A tryptophan on an exposed β-strand marked the binding site on the target, the UPF0102 protein CA267_004490 from Alteromonadaceae. All structures and binding changes described here were computed, not measured.

Target sequence: MQTQISGQQAEKKAVEHLQQQGLKLVCQNYHTRVGEIDIVMRDGDTWVCVEVKYRHSHHHGYAAEFVTPSKMKKMVKAFEQFLLHKGLNPTHTPLRIDVVALDGHQLQWLKNIY

Starting minibinder, 66 residues: GFVMPTIRAGKHEITVVAPADTPLAEVERMFLESIASRALFVSEETTRRLHAEMRKALRRLNRARQ

Here is the predicted structure of the unmutated complex.
């Protein structure tokens, strides 16, 4: 039986990994009426919305377990609202969406999934 | 330690981070999951390129363990 991590530990590990890769943390758990953003980072001039997926045990992977198209749309809308709140124009702001999936001692970083 | 193989097709990138002794089949499985998840959002050509890049990355890992 392998050690598992909590959702809070998964987000912390995701932030630590991304910081080691040179990204800067902006905020976590940003709430909007249309959805929540787990992590917002900066990668140079690019604003990055990061979804963290925590998996308890070894399972067959399904593509939908990362981000469904419906979830993607909600994430994009929430991220645009975040950018507007920061005084940025989403149309003119470099942005991307990443997923970090964690399972025990393993991590998958899907950069620019959209 | 850990290994951190990365594959890329255009702007799309997948990195797997795993303990250095992780079986290659497990690393392959993680890449395949990630590629399948992107098939919802990227072209068939991008998907084929990611599979080709995965195979290259697995060969490099195999050689490094020799």

In the starting model, the binder's second strand paired with the target strand carrying Trp109, while its first helix and the following loop lay across target Gln108, Phe66 and Pro69. Each mutant was made from the running best, initially this design, and compared with it.

## Mutant 1: positions 13 and 29

Binder glutamate 13 was changed to tryptophan and arginine 29 to leucine. Glu13 had paired with target Lys111 through the backbone, while helical Arg29 had hydrogen-bonded to target His58, near the like-charged Arg55. The variant was predicted to bind far less strongly than the running best. It could not be placed reliably on the target, leaving the cause unresolved.

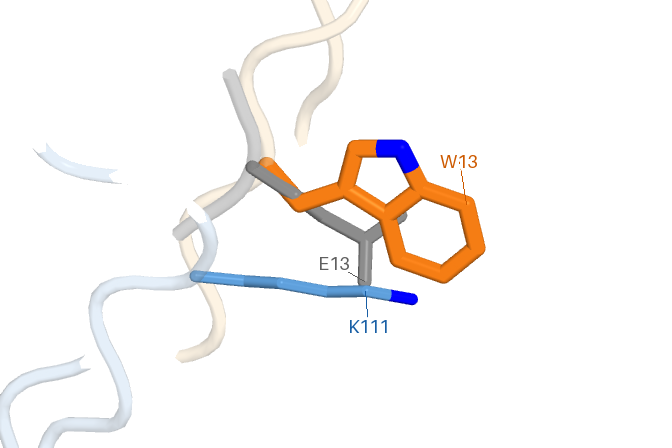
Binder glutamate 13 to tryptophan, overlaid on the earlier pose beside target Lys111, with the old side chain gray, the new one orange and target residues blue. Only one of the repeated predictions is pictured each time, with dashes for its possible hydrogen bonds; the discussion ignores those that don't recur across predictions.

## Mutant 2: positions 11 and 26

Binder lysine 11 and glutamate 26 both became asparagine. Loop residue Lys11 had contacted target Asn112 and the Tyr114 backbone, and helical Glu26 had hydrogen-bonded to target Gln106. With these substitutions, engagement was expected to be impaired. Asn11 made a backbone hydrogen bond to target Asn112, but Asn26 had no lasting partner. Shortening either side chain may have been costly.

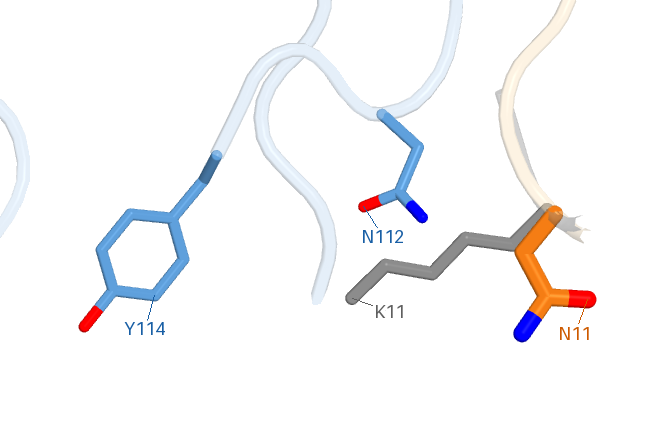
Binder lysine 11 to asparagine, with target Asn112 and Tyr114.

## Mutant 3: positions 2 and 40

In the binder's loops, phenylalanine 2 was changed to tryptophan and leucine 40 to lysine. Phe2 had grazed target His105, and Leu40 had rested on target Pro69. In this variant the modelled interaction was strengthened, and both substitutions were carried forward. Trp2 lay against His105, while Lys40 kept the Pro69 contact and formed a salt bridge with target Glu65. The larger ring, the complementary charge or both could have helped.

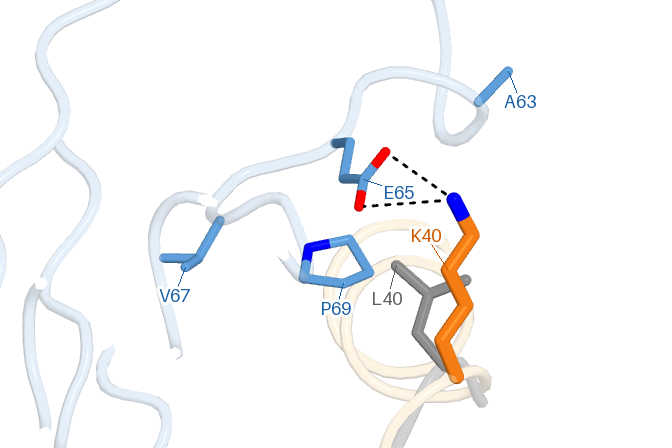
Binder leucine 40 to lysine, with target Glu65 and Pro69.

## Mutant 4: position 37

Binder serine 37, a helical residue lying against target Phe66, became glycine. Predicted affinity was about level, and serine was retained. Gly37 only brushed target Ala64, Phe66 and Ile113, while binder Phe41 gained contact with target Val67. Serine's small side chain apparently contributed little that could not be made up elsewhere.

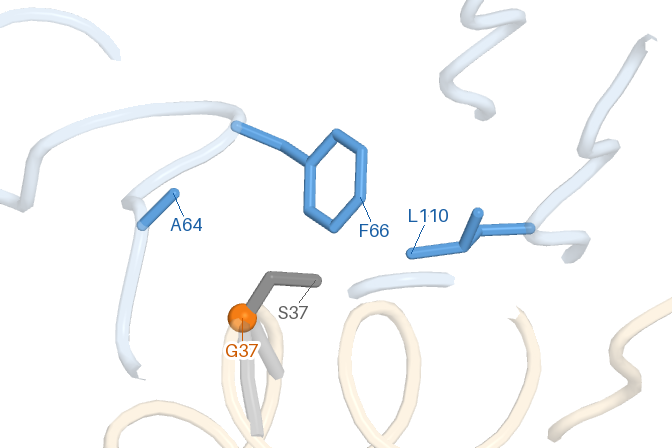
Binder serine 37 to glycine, with target Ala64, Phe66 and Leu110.

## Mutant 5: position 33

Binder glutamate 33 was changed to tyrosine. From the helix, it had formed a salt bridge with target Arg55, hydrogen-bonded to Gln108 and touched Tyr62 and Phe66. Introducing tyrosine gave much looser predicted binding. Of those target partners, only Tyr62 remained. A bulky neutral ring probably could not replace a carboxylate that served both a charged and a polar neighbor.

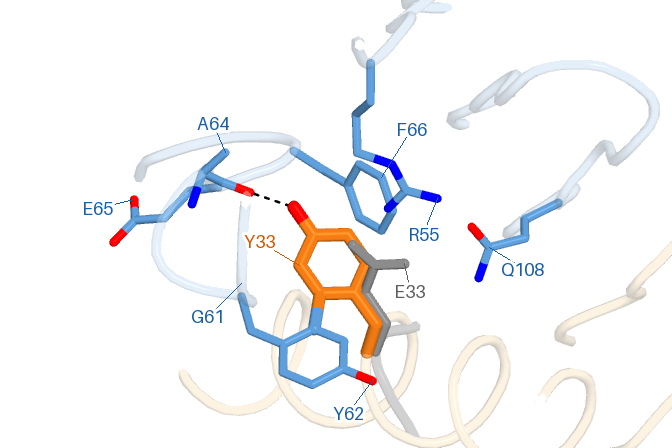
Binder glutamate 33 to tyrosine, with target Arg55, Tyr62, Phe66 and Gln108.

## Mutant 6: position 33

Binder glutamate 33, the partner of target Arg55 and Gln108, was next changed to methionine. In the model, this variant seemed to bind less strongly than the running best. Met33 made only glancing contact with target Ala64, Phe66 and Gln108. That a flexible neutral residue also fell short suggested a need for glutamate's charge and hydrogen bonding.

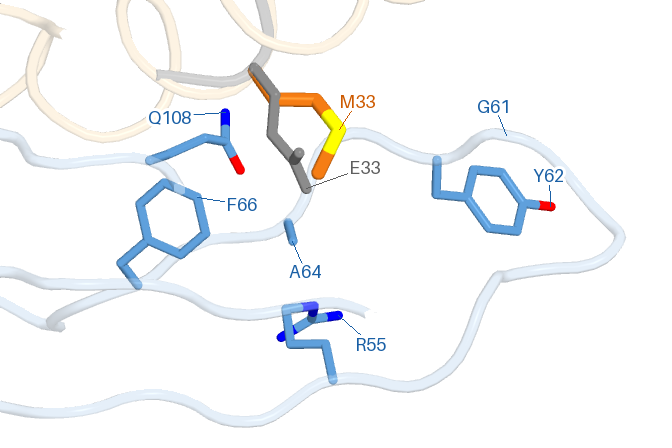
Binder glutamate 33 to methionine, with target Arg55, Ala64, Phe66 and Gln108.

## Mutant 7: position 19

Binder proline 19, a loop residue resting on target His105, became glycine. Engagement was expected to be preserved, and the running best was unchanged. Gly19 made no persistent target contact, implying that the proline's contact was dispensable, perhaps because binder Trp2 also covered that histidine.

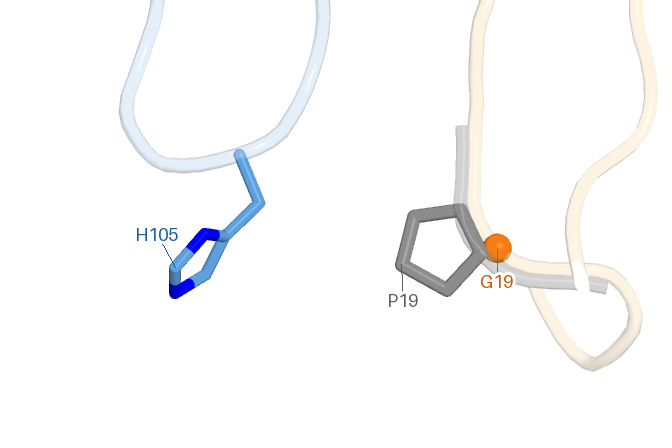
Binder proline 19 to glycine, with target His105.

## Mutant 8: positions 32 and 40

Binder leucine 32 was changed to serine and lysine 40 back to leucine. Helical Leu32 had touched target Tyr62, and Lys40 had engaged target Glu65 and Pro69. In this variant the computed interaction was greatly weakened. Ser32 lost hold of Tyr62, and Leu40 kept Pro69 without the salt bridge. Binder Glu33 and Phe41 also lost contact with target Phe66 and Tyr114, respectively. Either substitution could have been responsible.

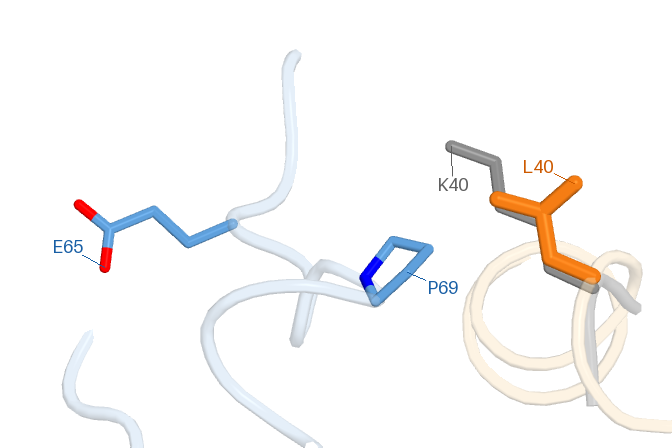
Binder lysine 40 to leucine, with target Glu65 and Pro69.

## Mutant 9: position 32

Binder leucine 32, the neighbor of target Tyr62, was changed alone to alanine. The result was near parity in predicted affinity, and leucine stayed. Ala32 also lacked a stable target contact, so the Tyr62 contact appeared expendable. This pointed toward the loss of binder Lys40 in mutant 8, although serine, which favors helices less than alanine does, might have carried its own cost.

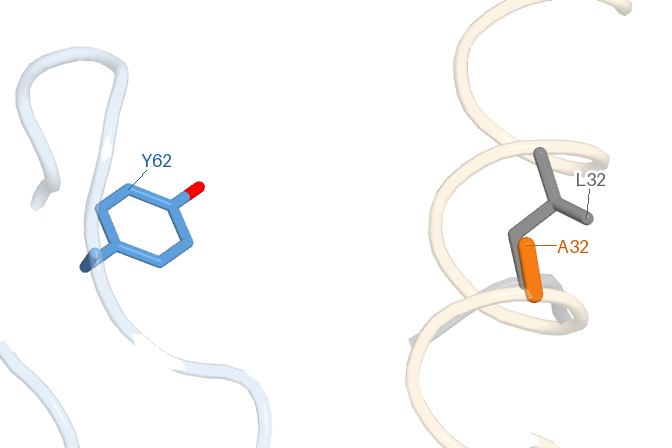
Binder leucine 32 to alanine, with target Tyr62.

## Mutant 10: positions 26 and 38

In the binder helix, glutamate 26 was changed to phenylalanine and arginine 38 to glutamate. Glu26 had hydrogen-bonded to target Gln106, while Arg38 had bonded to the backbone of target Lys111 and Asn112 and leaned on Ile113. Introducing the pair loosened predicted binding. Phe26 found no consistent partner, and Glu38 retained only Ile113. Glutamate cannot donate hydrogen bonds to backbone carbonyls as arginine does, a plausible cause that was not tested separately.

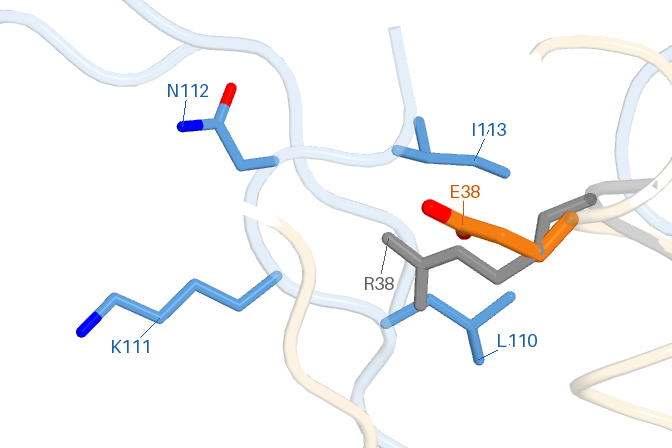
Binder arginine 38 to glutamate, with target Lys111, Asn112 and Ile113.

## Mutant 11: positions 11 and 17

Binder lysine 11 was changed to glycine and valine 17 to isoleucine. Lys11 had contacted target Asn112 and Tyr114, and strand residue Val17 had paired with and nestled against target Leu107. The variant was predicted to bind far less strongly than the running best. No dependable bound arrangement emerged, so contacts could not explain the result. A more mobile loop and a crowded strand were both possibilities.

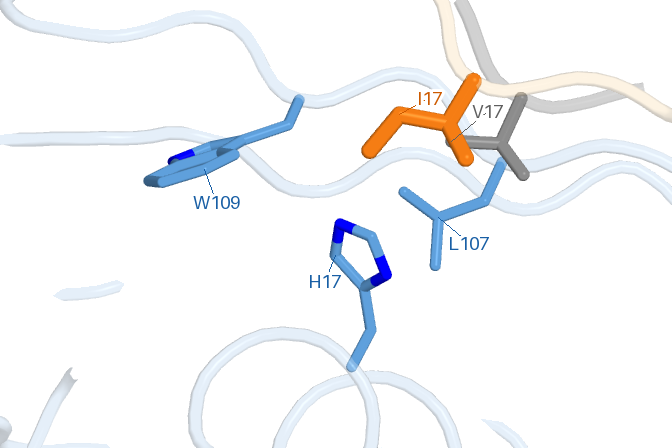
Binder valine 17 to isoleucine, with target His17, Leu107 and Trp109.

## Mutant 12: positions 4 and 17

Binder methionine 4 was changed to glutamine and valine 17 to phenylalanine. Loop residue Met4 had touched target Gln21, and Val17 had paired with target Leu107. With both substitutions, engagement was expected to suffer. Gln4 made no sustained contact. Phe17 kept the pairing and reached target His17 and Trp109, but binder Thr15 no longer rested on that tryptophan, suggesting competition for space.

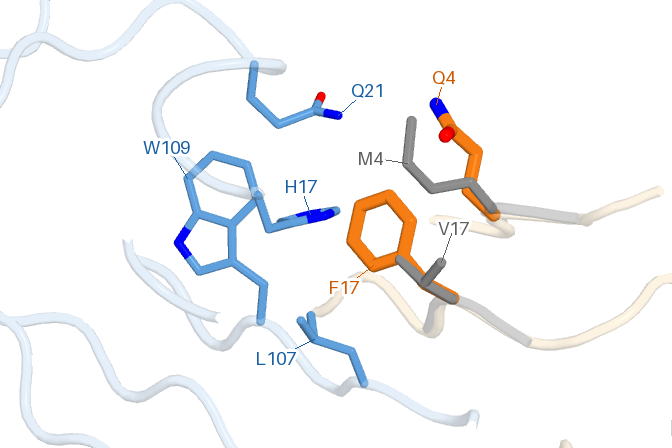
Binder valine 17 to phenylalanine and methionine 4 to glutamine, with target His17, Gln21, Leu107 and Trp109.

## Mutant 13: positions 2 and 11

Binder tryptophan 2 was returned to phenylalanine, and lysine 11 was changed to serine. Trp2 had covered target His105, and Lys11 had engaged target Asn112 and Tyr114. In this variant the modelled interaction was preserved, and neither substitution was adopted. Phe2 lay against His105, and Ser11 hydrogen-bonded to Asn112. Unless opposing effects cancelled, a smaller ring and a short polar residue sufficed.

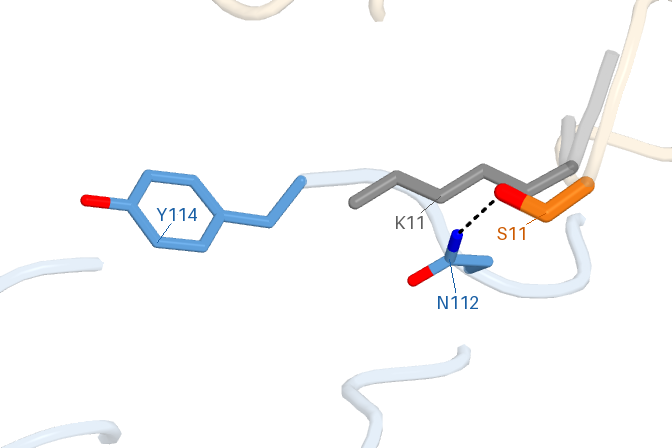
Binder lysine 11 to serine, with target Asn112 and Tyr114.

## Mutant 14: position 17

Binder valine 17, the strand partner of target Leu107, was changed alone to phenylalanine. This brought a loss of predicted affinity. The ring touched target His17, Gln21, Leu107 and Trp109, yet binder Thr15 again lost its packing against Trp109. Phenylalanine was thus unfavorable by itself, possibly because it disturbed the close fit between the strands.

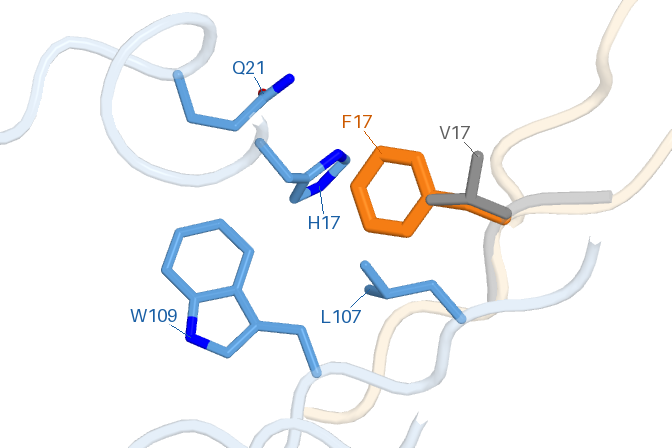
Binder valine 17 to phenylalanine, with target His17, Gln21, Leu107 and Trp109.

## Mutant 15: positions 4 and 30

Binder methionine 4 was changed to isoleucine and methionine 30 to histidine. Met4 had touched target Gln21, while helical Met30 had lain across target Gln106 and Gln108, with a backbone hydrogen bond to the latter. Introducing both gave much looser predicted binding. The binder's placement was uncertain, and the loss could not be assigned to either substitution.

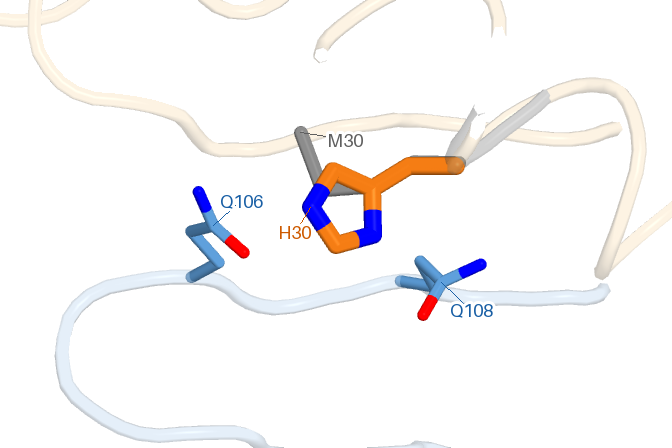
Binder methionine 30 to histidine, overlaid on the earlier pose beside target Gln106 and Gln108.

## Mutant 16: position 14

Binder isoleucine 14, a strand residue in marginal contact with target Trp109 and Leu110, became tyrosine. In the model, the variant seemed to bind far less strongly than the running best. Tyr14 pressed against Leu110, and binder Glu13 and Arg38 gained contacts. However, hydrogen bonds from binder Lys11 and His12 to target Asn112 disappeared, as did that from binder Arg38 to target Lys111. The larger ring probably distorted this end of the strand pairing.

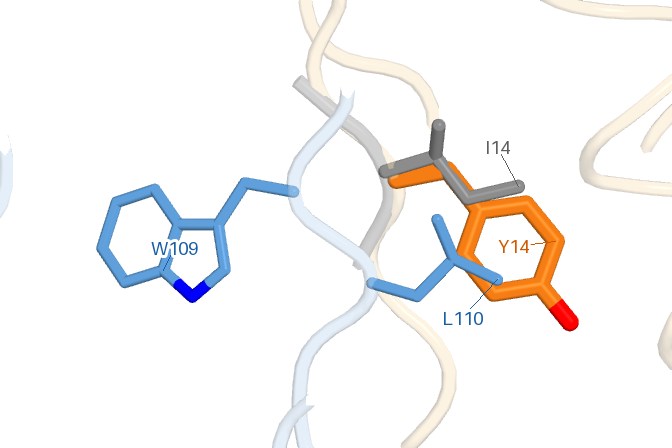
Binder isoleucine 14 to tyrosine, with target Trp109 and Leu110.

## Mutant 17: positions 2 and 30

Binder tryptophan 2 was changed to serine and methionine 30 to histidine. Trp2 had rested on target His105, and Met30 on target Gln106 and Gln108. With these substitutions, engagement was expected to be impaired. His30 added hydrogen bonds to both glutamines and reached target Asp103, but Ser2 lost His105, and binder Glu33 lost target Phe66. The lost packing may have outweighed the new polar contacts.

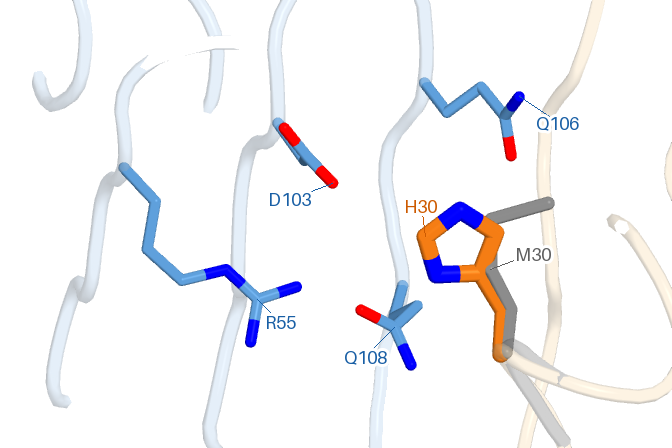
Binder methionine 30 to histidine, with target Asp103, Gln106 and Gln108.

## Mutant 18: position 37

Binder serine 37, on the helix beside target Phe66, became asparagine. In this variant the predicted interaction was strengthened, and the substitution was kept. Asn37 touched target Glu65 and Phe66 and hydrogen-bonded to the Phe66 backbone, while binder Arg38 gained a bond to the backbone of target Ile113. The longer amide apparently supplied a bond that neither serine nor glycine made, consistent with their similar outcomes.

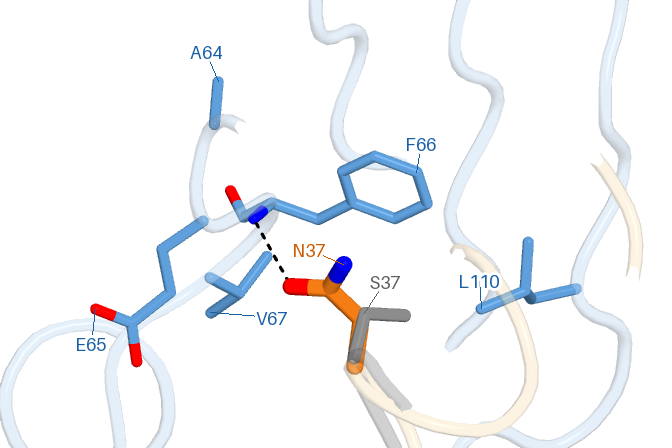
Binder serine 37 to asparagine, with target Glu65, Phe66 and Val67.

## Final design and target preferences

Mutant 18 was the overall best, with far stronger predicted binding than the starting design. It carried phenylalanine 2 to tryptophan, serine 37 to asparagine and leucine 40 to lysine, and its interface was modelled with confidence.

Final sequence: GWVMPTIRAGKHEITVVAPADTPLAEVERMFLESIANRAKFVSEETTRRLHAEMRKALRRLNRARQ

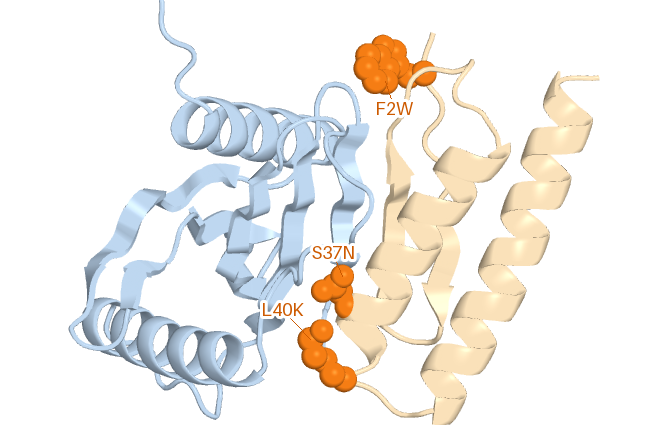
The final complex, with the target pale blue, the binder pale orange and side chains differing from the start as orange spheres.

The predictions favored a binder strand whose Glu13, Thr15 and Val17 paired with target Lys111, Trp109 and Leu107. Isoleucine at binder position 14 and valine at 17 were preferred to the aromatic replacements tried, which added contacts but disrupted existing ones.

Along the binder helix, the clearest preferences were glutamate at 33, facing target Arg55 and Gln108, and asparagine at 37, reaching the backbone of target Phe66. Combined substitutions gave less direct support for binder lysine at 40 beside target Glu65, arginine at 38 against the target backbone, methionine at 30, glutamate at 26 and an aromatic residue at 2. Binder positions 19 and 32 tolerated smaller residues. Overall, the predictions favored matching the target's charges and exposed backbone groups, while avoiding neutral replacements for binder Glu33 and bulky rings on the paired strand.